Designing a minibinder against a DUF4440 protein

The target is a DUF4440 domain-containing protein from Actinomycetes.

Target sequence: MLWGAVGASSSVRASHDDQWWPHPSRQGERRVTDRPDTQECQSDEDDVRLVEEIFADLESAFAEHDAAKFDERFTADVVFTAVNGARFFGWEKIHAYHSERLTGHAGGINTWYEIERITFPAPDVAVVFFRQPIVVSEHKRANVGTWVLVKRDGQWWISAGQNTGVAVAE

Starting binder: SIADTIDEAIDFVARAPNAGSPDAKKIIELARKLKADDIGDAEMVELIILESKHKKEMGVDPEALNEVMDYALRRIHVN

Modelled complex:
Amino acid sequence: MLWGAVGASSSVRASHDDQWWPHPSRQGERRVTDRPDTQECQSDEDDVRLVEEIFADLESAFAEHDAAKFDERFTADVVFTAVNGARFFGWEKIHAYHSERLTGHAGGINTWYEIERITFPAPDVAVVFFRQPIVVSEHKRANVGTWVLVKRDGQWWISAGQNTGVAVAE
Amino acid sequence: SIADTIDEAIDFVARAPNAGSPDAKKIIELARKLKADDIGDAEMVELIILESKHKKEMGVDPEALNEVMDYALRRIHVN
């Protein structure tokens, strides 16, 4: 079995695993040609409104410097990734983070959410894509975010989120 | 370096006609805390507000002040 071992050099992972998956794409006729959409039917208009209301409540809570109100609709097991790469596992951790940021310190910060899209990969799952401007006096920056919400017993909850800083505010 | 830019901003404010004002003194205090990395988010917001006010009052647009404000804003962790 001189060649069977073959795996000798071919087990050099770097050249095979990242660069190639199976099969000659030029002669192979197997390409994905029927990409599905995320959502196969119209979303419930009530669900869009309910999700939008959660973000409006976030804006109000921020303006009121009220971290308890801000975090009211996060799940117990939420996972959140902040713009600096810090990750918070669970409601208690994210609430401690928001309490520090909101309480007593938000008085000069003007921020809001601009929802760009809501998709529903399942009837009880929403993904929200937003831009979040942040303004102090004449100085501006923004975050963009992708957050996942889940519906339980008629209520939507923030289950996961990740924010990314935009270098230039617009 | 940002430390040099902060020193330049301090010097600019310290040399301005209103350098004796409470606002100018507060700007210098907060800028020194920013340089020493001994500053909280609320203090960075106050620094930005006061530097913006200083620019308007003096009718100036110094690059060092703008860079300090942008640096402070980027350090504030909103989310």

All structures and binding outcomes here are computed predictions, not measurements.

What happens with A42S and I48K? Both sit in the binder's third helix, where A42 touches target H105 and I48 rests against target V136. Predicted affinity falls sharply, and the variant cannot be placed reliably on the target. Putting a charged lysine against nonpolar V136 is a plausible cause, though the mutations are not separated here.

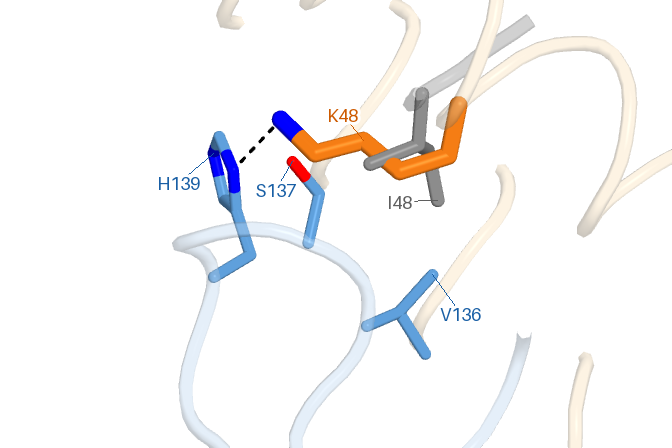
I48K near target V136, S137 and H139, with the old side chain gray, the new one orange and target residues blue. These views use one predicted model apiece and draw its polar contacts as dashes; a bond that most other predictions lack is treated as absent in the text.

How do A42I and R74H fare? A42 lies against target H105, while R74, in the fourth helix, only grazes target R141. Computed binding is about unchanged, so the start remains the running best. I42 reaches target G104 as well as H105, and H74 settles against R141, but binder H77 loses side-chain contact with target R101. The gains and losses may cancel.

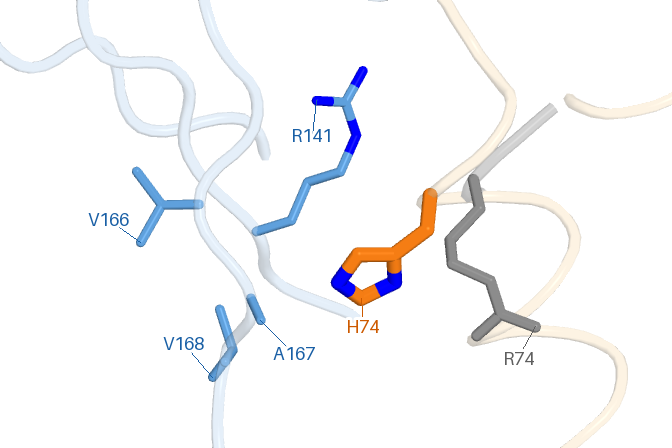
R74H near target R141, V166, A167 and V168.

What about A42S, V45Y and S52E, all in the third helix? A42 meets target H105, V45 sits against target G108 and I109, and S52 brushes target S137 and H139. This variant is a poorer predicted binder, with no dependable structure to inspect. Tyrosine may be too bulky beside the target's loop, or glutamate may repel target E138.

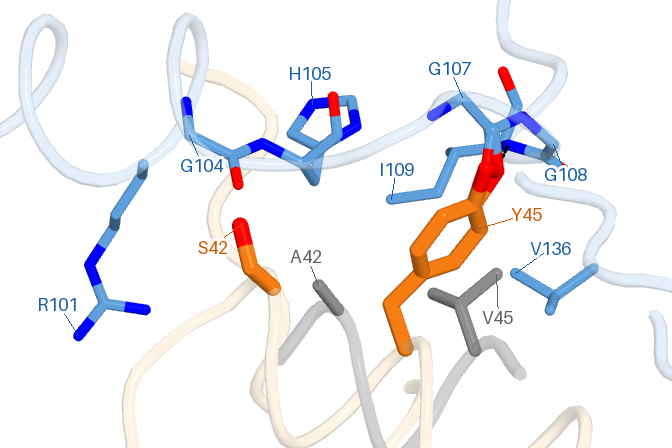
V45Y and A42S near target H105, G108 and I109.

Does it matter if V45N and I48T make this helix more polar? V45 contacts target G108 and I109, and I48 contacts target V136. Computed binding goes down steeply, and the binder's placement becomes uncertain. Asparagine and threonine probably make poor partners for this greasy surface.

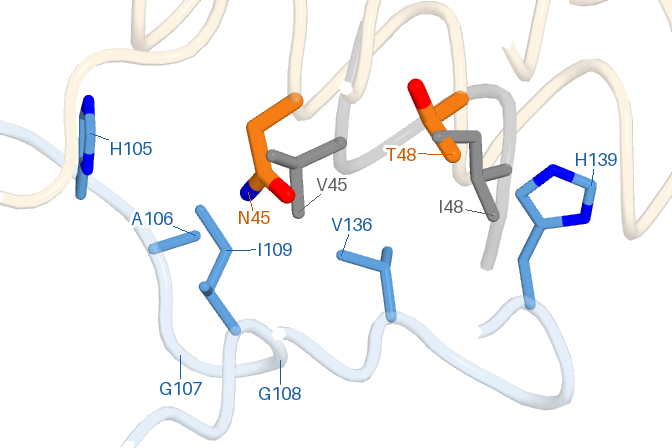
V45N and I48T near target G108, I109 and V136.

What do K56E and N79H do? K56, in the third helix, has no lasting target contact. N79 ends the binder's tail loop, touching target F80 and hydrogen bonding to target Q132. Predicted affinity holds about level, and neither mutation is kept. E56 stays out of contact, while H79 meets target F70, F80, H98 and W147 and makes a backbone hydrogen bond with N163. These contacts may merely offset the lost Q132 bond.

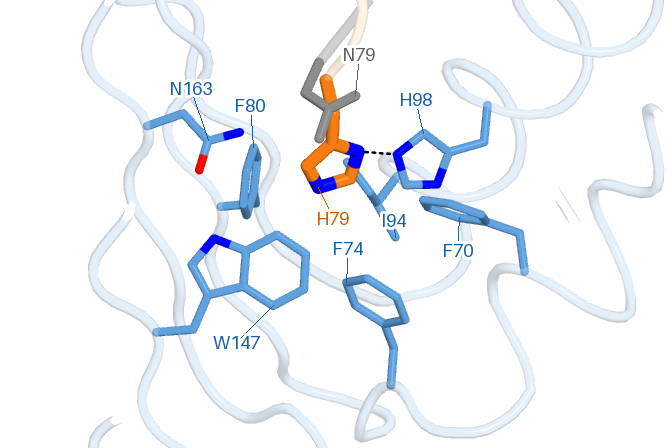
N79H near target F70, F80, H98 and W147.

What comes of combining A42S, I76V, H77Q and N79L? A42 touches target H105. In the tail, I76 makes a backbone hydrogen bond with target R141, H77 contacts target N84 and bonds to R101, and N79 meets target F80 and Q132. Predicted affinity rises, making this the running best.

S42 hydrogen bonds to the backbone of target G104, V76 makes only glancing contact, and Q77 stays against N84 and R101. L79 nestles among target F62, F70, H98, R101 and L102, with backbone hydrogen bonds to Q132 and N163. Filling that largely hydrophobic pocket may contribute, but no single mutation can take the credit.

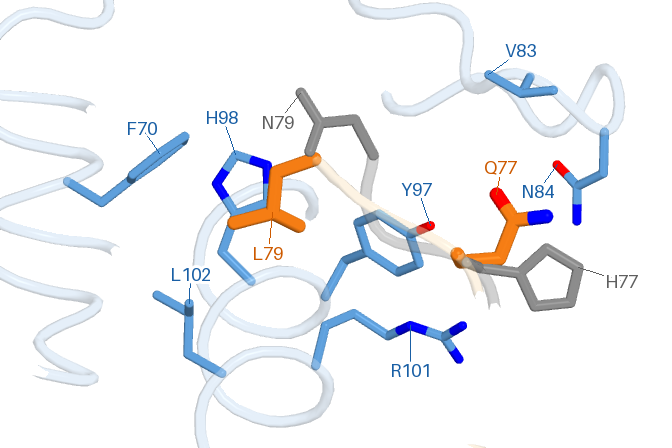
N79L and H77Q near target F70, N84, H98 and R101.

How does this tail respond to V78M and L79Y? V78 lies among target F62, I109, T111 and I134, and L79 occupies the pocket just described. The variant is roughly equal by the score, so the running best stands. M78 moves to target N84, with backbone hydrogen bonds to Y97 and R101, while Y79 retains only F62. The tail seems to accommodate larger side chains by rearranging, without net gain.

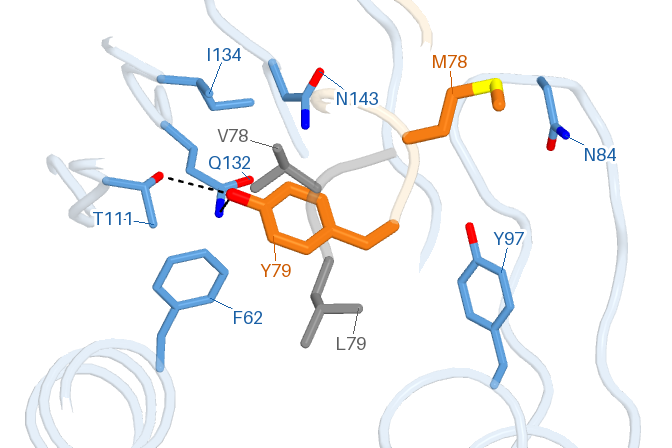
L79Y and V78M near target F62, N84, Y97 and I134.

What is the effect of M69A, Q77P and L79G? M69, in the fourth helix, leans on target H139, Q77 touches target N84 and R101, and L79 fills the pocket. Computed binding goes up, and all three mutations enter the running best. A69 still touches H139, P77 keeps R101, and G79 only skims the target. Binder K55 gains a hydrogen bond to H139, so trimming position 69 may improve the fit there enough to outweigh the vacated pocket.

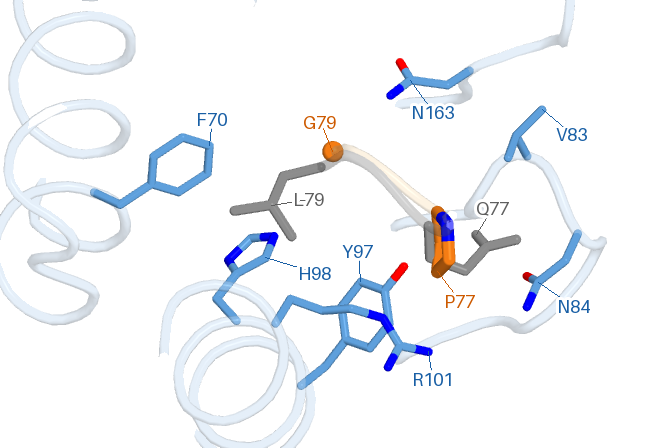
L79G and Q77P near target F70, N84, H98 and R101.

Where do S42L, I48V and L73N lead? S42 touches target H105, I48 meets target V136 and H139, and L73, in the fourth helix, spans target V136, H139, K140 and R141. The result is a much poorer predicted binder. The new residues keep most of those partners, but N73 misses K140, and binder K55 and N66 lose hold of H139. Smaller or more polar side chains may cover the patch around V136 less well.

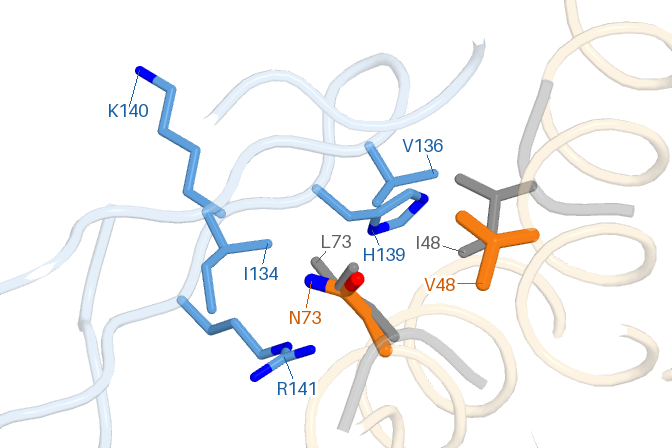
L73N and I48V near target V136, H139, K140 and R141.

What if P77Q and G79L restore the previous tail? P77 rests on target R101, and G79 hardly engages the pocket. This is a better predicted binder and becomes the running best. Q77 touches target N84 and makes a backbone hydrogen bond with R101. L79 regains its pocket contacts and adds target Y97, probably burying more nonpolar surface than glycine can. Only M69A separates this variant from the earlier running best with the same tail, so that mutation is expected to help by itself.

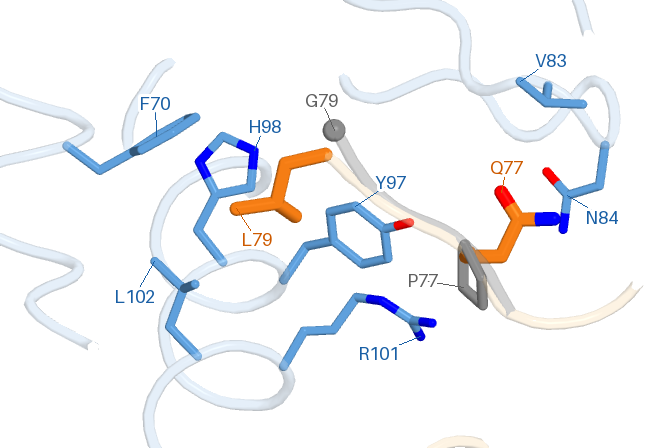
G79L and P77Q near target F70, N84, Y97 and R101.

How do N66V and L79Y compare? N66, in the fourth helix, contacts target H139, and L79 sits in its pocket. The pair is expected to hurt. V66 draws back from H139 and binder K55 loses its bond there, while binder E51 bonds to H139 but approaches the like-charged target E138. Y79 stays in the pocket, trading a backbone hydrogen bond with target N163 for one with Y113. Since tyrosine was tolerated alongside V78M, the disturbance around H139 may matter more.

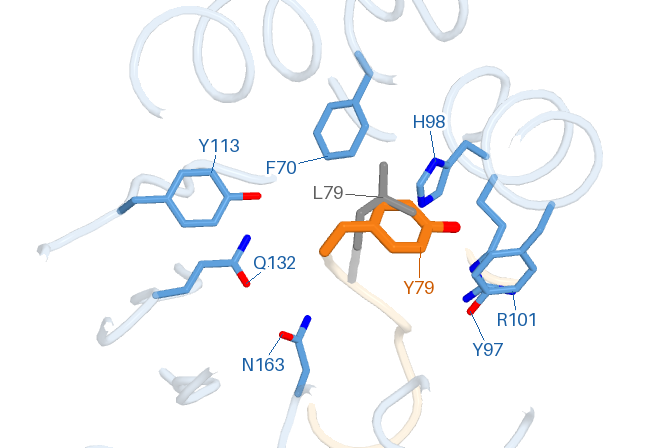
L79Y near target F70, Y97, Y113 and Q132.

Do S52T and L73M make a difference? S52 hydrogen bonds to target E138, and L73 covers target V136 and H139 through R141. Predicted affinity falls. T52 touches target S137 instead of bonding to E138, and although M73 additionally reaches target I134, binder K55 and N66 lose their H139 contacts. Even conservative changes seem able to unsettle the fit here.

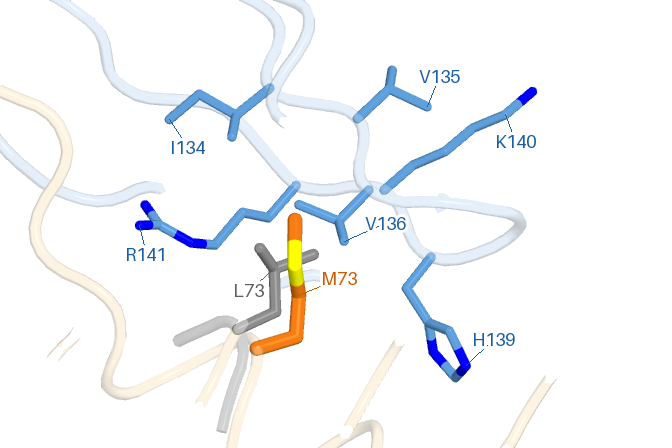
L73M near target I134, V136, H139 and R141.

What follows from I48F, S52A and L79F? I48 lies against target V136 and H139, S52 bonds to target E138, and L79 holds the pocket. The variant is far inferior by the score and yields no trustworthy structure. Alanine cannot make serine's side-chain hydrogen bond, and either aromatic ring might crowd its site, but the cause is unresolved.

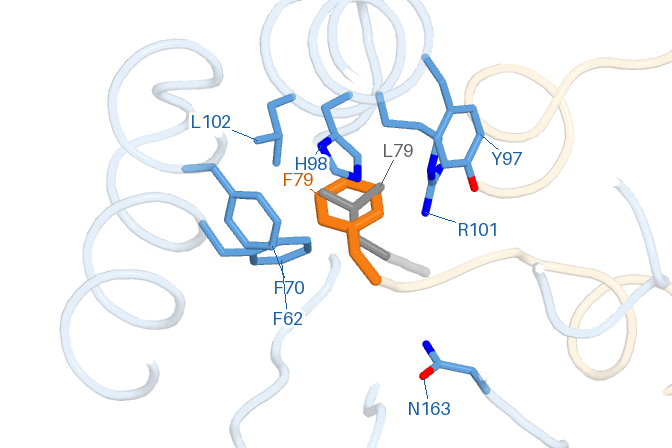
L79F near target F62, F70, H98 and L102.

And D41W with I48L? D41, in the third helix, forms a salt bridge with target R101, while I48 contacts target V136 and H139. Computed binding goes down. W41 spreads over target R101, H105 and I109 but cannot pair charges, and L48 keeps isoleucine's partners. Binder E51 and R74 also approach like charges, target E138 and R141 respectively, so poorer electrostatics is a reasonable suspect.

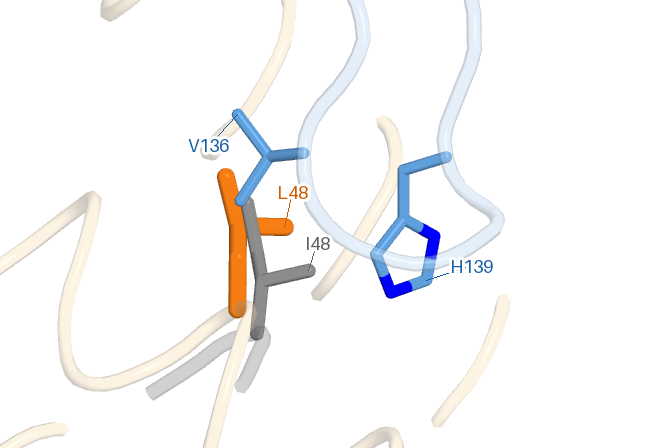
I48L near target V136 and H139.

How does the tail take V76D, Q77L and V78D? V76 and Q77 make backbone hydrogen bonds with target R141 and R101 respectively, and V78 tucks against target F62, I109, T111 and I134. Predicted affinity drops a long way. D76 forms a salt bridge with R101, L77 moves onto I134, and D78 shifts to target A82 and V83, while binder L79 loses its bonds to target Q132 and N163. Aspartate probably suits valine's hydrophobic site poorly, pushing the tail out of register.

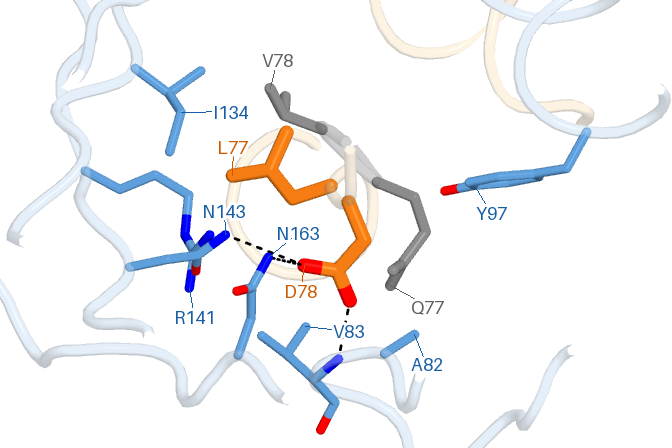
V78D and Q77L near target A82, V83, I134 and N143.

The best design overall carries A42S, M69A, I76V, H77Q and N79L. It is a far better predicted binder than the start, with a confidently modeled interface.

Its sequence: SIADTIDEAIDFVARAPNAGSPDAKKIIELARKLKADDIGDSEMVELIILESKHKKEMGVDPEALNEVADYALRRVQVL

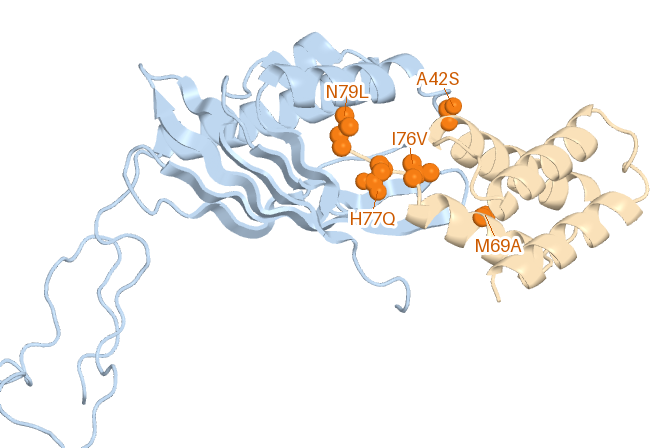
The final complex, with the target pale blue, the binder pale orange and side chains that differ from the start as orange spheres.

Against this target, the predictions favor medium-sized aliphatic side chains on the binder's helices: V45 against target I109, and I48 and L73 around target V136 and H139. Beside them, they favor a small alanine at 69 and designs that retain polar contacts, with D41 meeting target R101, S52 and K55 meeting target E138, and K55, N66 and D70 surrounding target H139.

The favored tail makes backbone hydrogen bonds from positions 76 through 79, sets V78 against target F62 and I134, and puts leucine at 79 in the pocket by target F70 and L102. Because mutations came in groups, the warnings are tentative: avoid polar or bulky residues at 45 and 48, replacing L73, losing the D41 salt bridge, and adding acidic side chains to the tail.